Interviewer: What surface of the target does this binder cover?

Designer: A patch of helix, strand and loop on an ABM domain-containing protein from a Rhodospirillaceae bacterium. Every structure and binding verdict here comes from computation, not experiment.

Interviewer: The target reads: MTKEVSMLGKLIIKDGKTGLAAPLVSKLLDDVKTQGNAVRYEYFIAGNEVHLFEAYADSDGWERHVDRFLENYADEFLTIFEPNQMFAYGPVSQKLKEKIKDFGFTYFDKLGGV

The starting minibinder, 88 residues long, reads: VPELTEEEAREILRTSRNPLLRRIARLALNIETTSVNMVRVFLRHIAEKMGTPAAREALRALDETVSMPDEEARRTIRRIFRFLRDNP

The predicted pose of the binder on its target:
């Protein structure tokens, strides 16, 4: 039984902020690498659209990243990105769902996978 | 209760040493380009960190914005920003 949870965030880069996105992403990548909270943490870009894929061994890992994100990176993130759609996958704990309830996630249970 | 203005938010950043109030000011400067849902996420986080009676009142007022149209919610949230400035 896997405890893995993951998410897709569809982001839009705000007008005039394209040059600021990569430096912020680098800071977030460094944080994830140093803290070891995530199994996957990837940003993909096409024009002003950015897709963020995150995966965590369990909800506790995701919660630790959420806490660090809100404390250290959220203010800069909001000057650069607007989250458009948010999708969450897998057995997200009730505690984490409550913490992120305002993010507007649509939740999907695992149907299958390898 | 008047809304916190853009100039008032900038004045907070020039003069305040309160790190949570400074975060409120930065959020206030981004409110027009940020979805109301994300504004609520960040304001809730900040108010929970403040932990004061005023912050708890702000959280109750914030919850009331969930049923409002976006423009009304933004105006109400700017009033909450001013309330928190005046009651740190």
């Amino acid at each position: 039984m896997t405890k893995e949870v993951s998410m897709l965030g569809k982001l839009i880069i705000k007008d005039g902020k394209t040059g600021l996105a990569a430096p912020l992403v680098s800071k977030l990548l460094d944080d994830v690498k140093t803290q070891g909270n995530a199994v996957r943490y990837e940003y993909f870009i096409a024009g002003n659209e950015v897709h963020l894929f995150e995966a965590y061994a369990d909800s506790d890992g995701w919660e630790r990243h959420v806490d660090r994100f809100l404390e250290n990176y959220a203010d800069e993130f909001l000057t650069i990105f607007e989250p458009n759609q948010m999708f969450a996958y897998g057995p997200v704990s009730q505690k984490l769902k409550e913490k992120i309830k305002d993010f507007g996630f649509t939740y999907f249970d695992k149907l299958g996978g390898v | 209760v008047p809304e916190l203005t853009e100039e008032e938010a900038r004045e907070i950043l020039r003069t305040s040493r309160n790190p949570l109030l400074r975060r409120i000011a930065r959020l206030a400067l981004n409110i027009e380009t940020t979805s109301v849902n994300m504004v609520r996420v960040f304001l809730r986080h900040i108010a929970e960190k403040m932990g004061t009676p005023a912050a708890r009142e702000a959280l109750r007022a914030l919850d009331e914005t969930v049923s409002m149209p976006d423009e009304e919610a933004r105006r109400t949230i700017r009033r909450i920003f001013r309330f928190l400035r005046d009651n740190p």

Take arginine in place of the binder's Lys49. Better, worse or a tie?

Designer: A predicted tie, so lysine stays. Both form a salt bridge from helix 3 to the target's Glu71, and either positive side chain seems to serve.

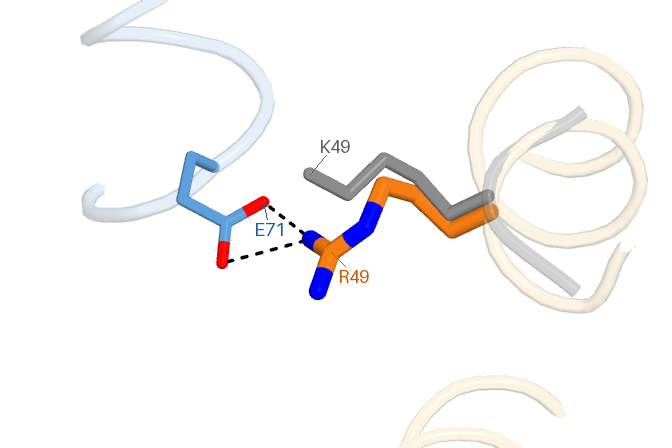
Arginine in place of Lys49 near Glu71, with the old side chain gray, the new one orange and target residues blue. Dashes in these pictures mark polar contacts in a single prediction; the text follows the consensus of the predictions, so the two can differ.

Interviewer: Does glutamate in place of Arg23 improve affinity?

Designer: No, predicted affinity drops sharply. Arg23, on helix 2, pairs with the target's Asp75 and hydrogen-bonds to the backbone of its Leu70. The mutant has no reliable pose, but an acid facing Asp75 would plausibly be repelled.

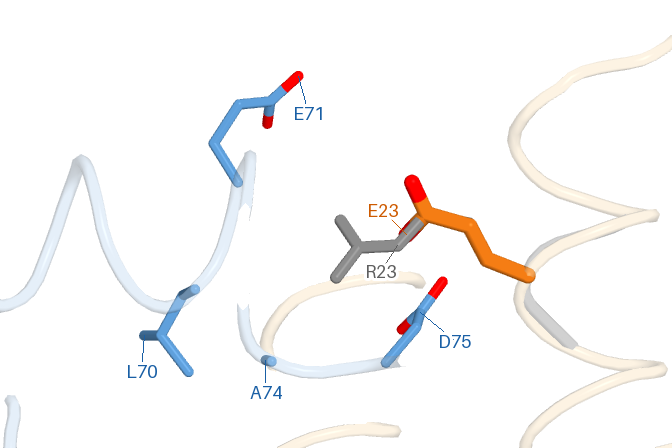
Glutamate in place of Arg23, laid onto the earlier design's pose, near Leu70, Glu71, Ala74 and Asp75.

Interviewer: Suppose we put leucine in place of Asn30. What happens?

Designer: Predicted binding improves, making this the best design so far. Asparagine, on helix 2, rests against the target's Thr79. Leucine also reaches its Leu78, probably a good match of nonpolar surfaces. The binder's Arg23 gains a salt bridge to Glu71 too.

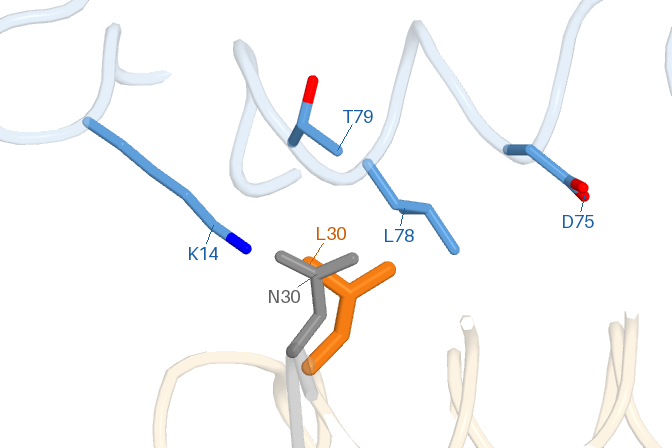
Leucine in place of Asn30, near Leu78 and Thr79.

Interviewer: Would leucine in place of Lys49 strengthen the grip?

Designer: No, the modelled grip is far weaker. Leucine only grazes the target's Glu71, and the binder's Asn37 loses its backbone hydrogen bonds to the target. Since arginine is tolerated, the missing charge is a likely cause.

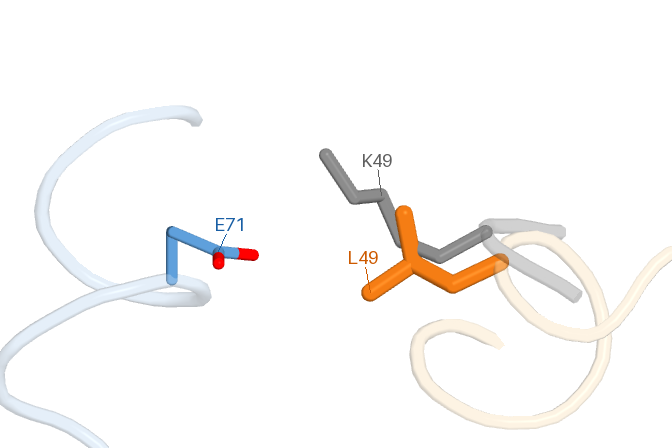
Leucine in place of Lys49, near Glu71.

Interviewer: Is alanine in place of Phe42 enhancing, neutral or detrimental?

Designer: Strongly enhancing in the prediction, and it becomes the best design so far. The helix 3 ring lies against the target's Ala74, Asp75 and Leu78, while alanine just brushes Leu78. Lost contacts don't explain a gain, but perhaps the ring crowds the interface.

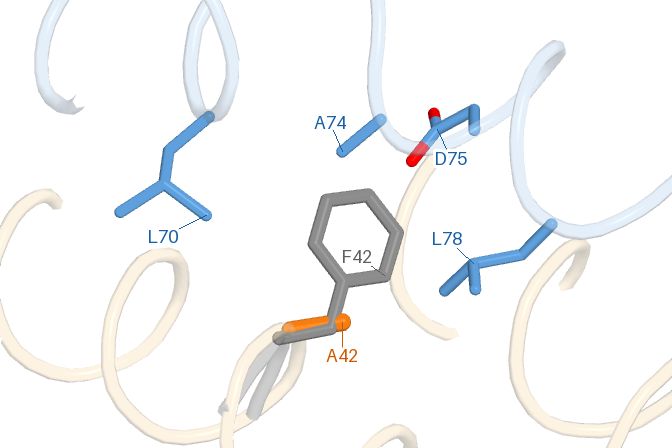
Alanine in place of Phe42, near Ala74, Asp75 and Leu78.

Interviewer: How would you tag asparagine in place of Leu30, reversing the earlier edit?

Designer: Worse, as computed, so leucine stays. Asparagine hydrogen-bonds to the target's Thr79 but gives up Leu78. Nonpolar packing appears to be worth more here, with or without the binder's Phe42.

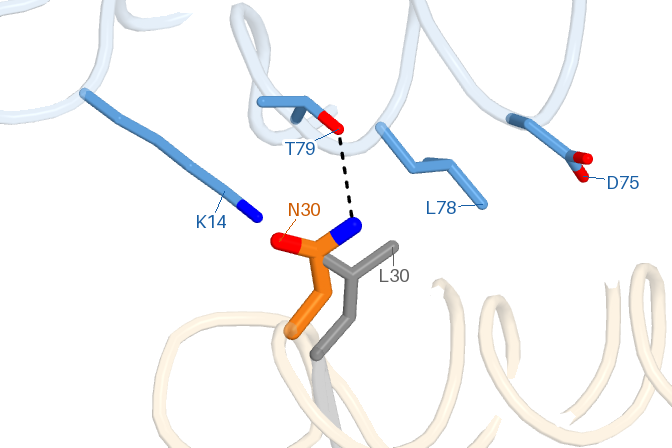
Asparagine in place of Leu30, near Leu78 and Thr79.

Interviewer: Can methionine in place of Asn37 raise affinity?

Designer: No, predicted affinity falls. Asn37, on helix 3, hydrogen-bonds to the backbone of the target's Asp102 and Phe103. Methionine leans on Phe103 but has no amide to make those bonds, which probably accounts for the loss.

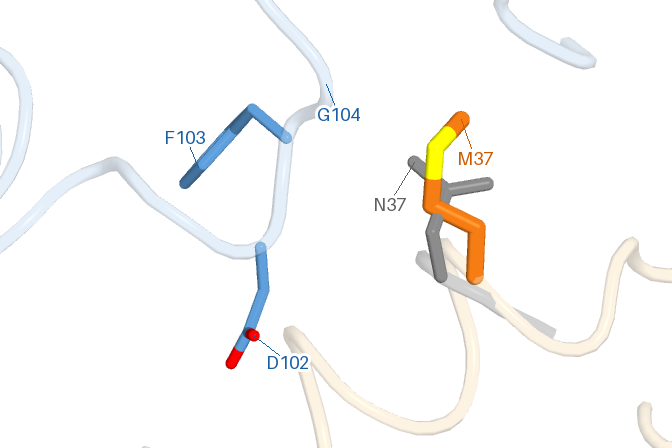
Methionine in place of Asn37, near Asp102 and Phe103.

Interviewer: What would tryptophan in place of His45 do?

Designer: Little to predicted binding, so histidine stays. Both rings sit against the target's Leu70 and Glu71 from helix 3. The mutant loses histidine's hydrogen bond to Glu71 and the salt bridge from the binder's Lys49. The larger ring may compensate.

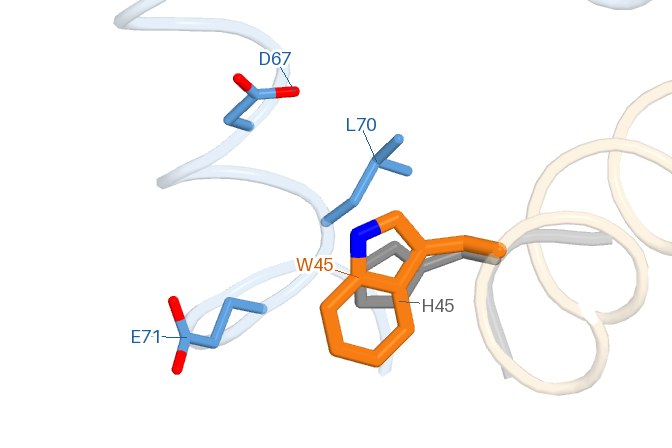
Tryptophan in place of His45, near Leu70 and Glu71.

Interviewer: Would serine in place of Asn37 tighten the hold?

Designer: No, the modelled hold loosens. Serine hardly reaches the target's Asp102 and loses the same backbone bonds as methionine. The position seems to need both polarity and reach.

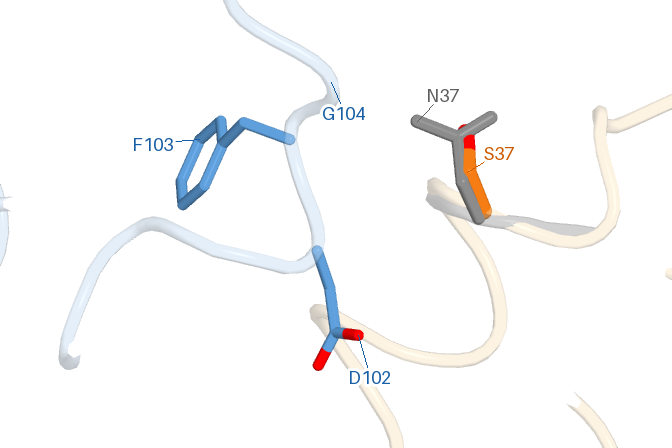
Serine in place of Asn37, near Asp102 and Phe103.

Interviewer: How would you classify valine in place of Thr33?

Designer: Neutral in the prediction, so threonine stays. This loop residue hydrogen-bonds to the target's Lys14 through both backbone and side chain. Valine keeps only the backbone bond, suggesting the hydroxyl is dispensable.

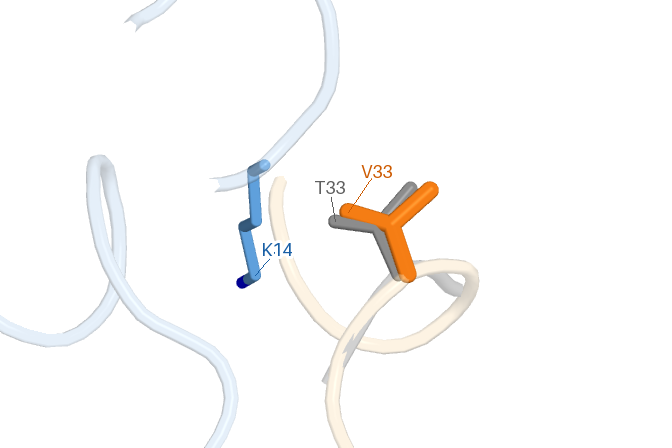
Valine in place of Thr33, near Lys14.

Interviewer: Better, worse or a tie for tyrosine in place of Arg44?

Designer: Predicted to be worse. Arg44, on helix 3, forms a salt bridge with the target's Asp102, despite the like charge of its Lys101 nearby. Tyrosine finds no lasting contact, so the bridge apparently outweighs any repulsion.

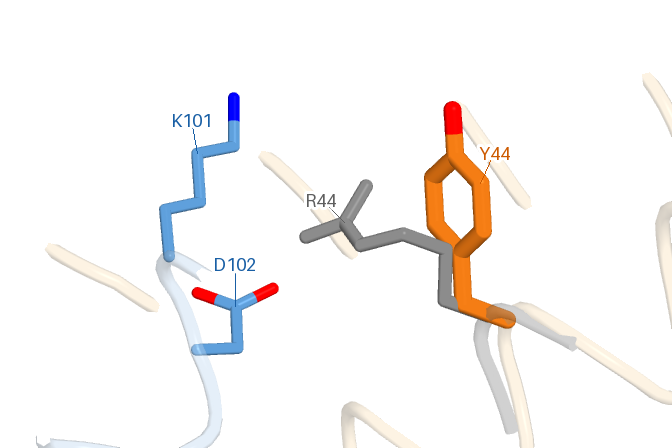
Tyrosine in place of Arg44, near Lys101 and Asp102.

Interviewer: Does affinity improve with glutamine in place of Met38?

Designer: No, computed affinity falls steeply. Methionine, on helix 3, nestles among the target's Leu78, Pro83 and Phe103. Glutamine still touches the first two and hydrogen-bonds to the Phe103 backbone, but the binder's Asn37 loses its backbone bonds to the target. A polar amide probably suits this greasy spot poorly.

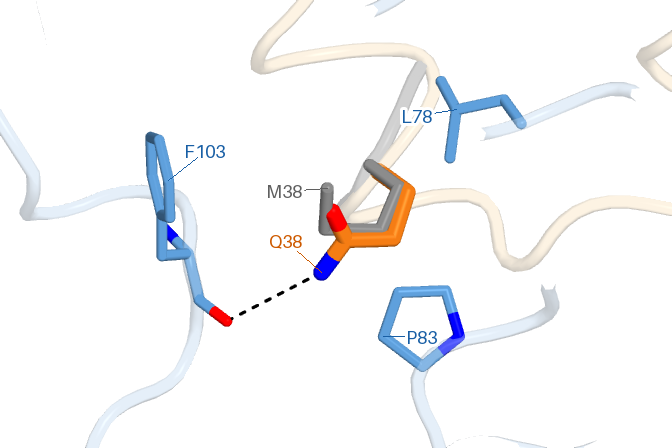
Glutamine in place of Met38, near Leu78, Pro83 and Phe103.

Interviewer: Suppose the edit is serine in place of Thr34.

Designer: Binding is expected to weaken. Both hydrogen-bond from the loop to the target's Lys14, so the contacts don't explain it. Threonine's branched side chain may help shape the loop.

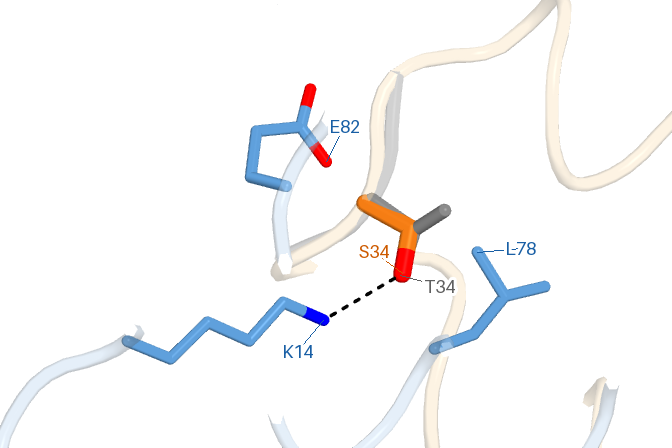
Serine in place of Thr34, near Lys14, Leu78 and Glu82.

Interviewer: Would lysine in place of Arg26 strengthen binding?

Designer: No, predicted binding stays roughly level, and arginine remains. Its salt bridge from helix 2 to the target's Asp75 fades to a faint touch with lysine. That bridge may be secondary, since the binder's Arg23 also pairs with Asp75.

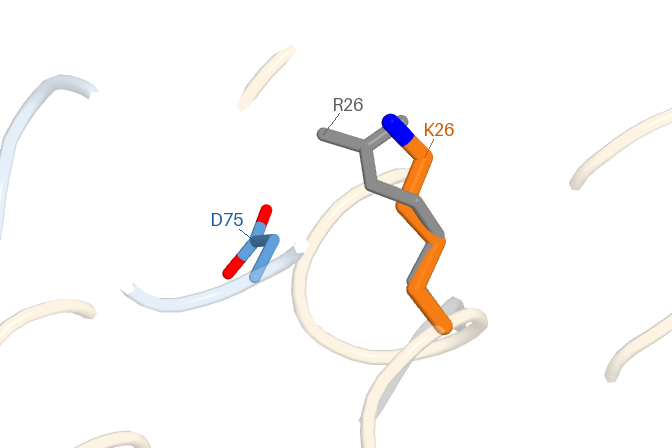
Lysine in place of Arg26, near Asp75.

Interviewer: Enhancing, neutral or detrimental for alanine in place of Val41?

Designer: Enhancing, as modelled, giving a new best design so far. Valine, on helix 3, touches the target's Asp102 and Phe103, and alanine keeps only Phe103. Meanwhile the binder's Arg23 regains a salt bridge to Glu71, and its Thr34 meets Leu78 again. Less bulk may let the binder seat better.

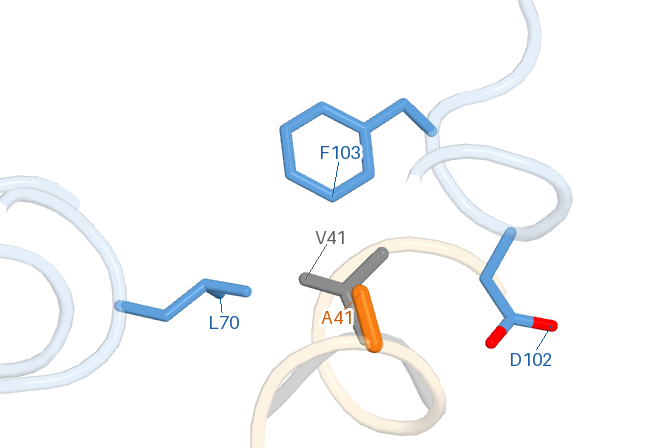
Alanine in place of Val41, near Asp102 and Phe103.

Interviewer: Which tag goes on methionine in place of Arg44?

Designer: Far worse, in the prediction. Methionine scarcely touches the target's Asp102. The binder's Arg40 takes up a salt bridge there, but its Asn37 loses the bond to the Phe103 backbone. As with tyrosine, removing the charge at position 44 looks costly.

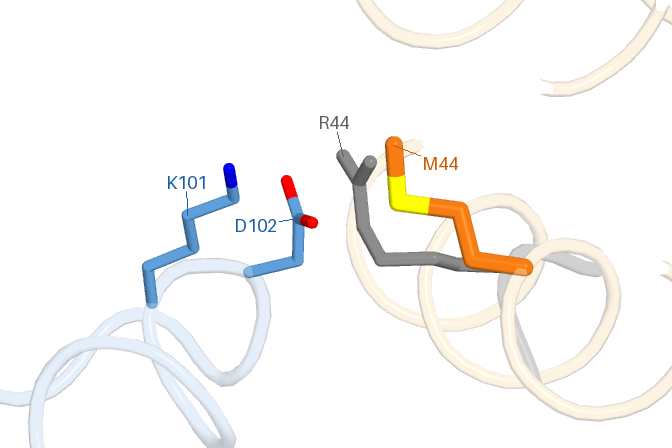
Methionine in place of Arg44, near Lys101 and Asp102.

Interviewer: Which design is best overall?

Designer: The one carrying Leu30, Ala41 and Ala42. It is predicted to bind far better than the start, with a confidently modelled interface.

Its sequence is: VPELTEEEAREILRTSRNPLLRRIARLALLIETTSVNMVRAALRHIAEKMGTPAAREALRALDETVSMPDEEARRTIRRIFRFLRDNP

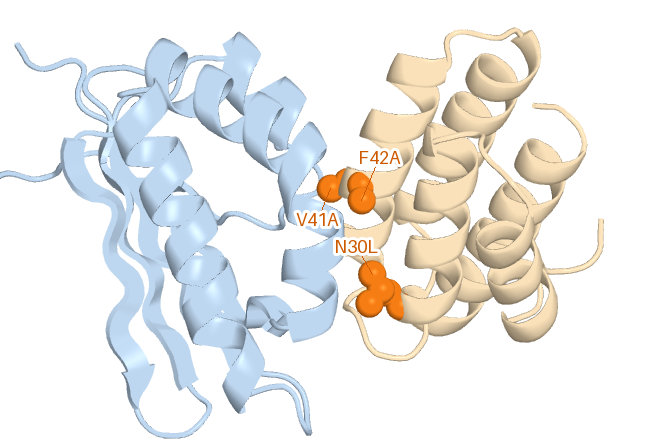
The whole final complex, with the target pale blue, the binder pale orange and side chains that differ from the start as orange spheres.

Interviewer: So what does this target want from a binder?

Designer: The predictions favor positive charges facing its acids: arginine at binder position 23 for Asp75 and Glu71, arginine at 44 for Asp102, and lysine or arginine at 49 for Glu71. They favor nonpolar Leu30 and Met38 around the target's Leu78, Asn37 for the backbone of its Asp102 and Phe103, and Thr34 beside its Lys14. Binder positions 26, 33 and 45 each tolerate the one substitute tried.

They favor keeping positions 41 and 42 as small as alanine. Avoid an acid at 23, uncharged side chains at 44 or 49, polar amides at 30 or 38, and replacements at 37 that cannot bond to the target's backbone.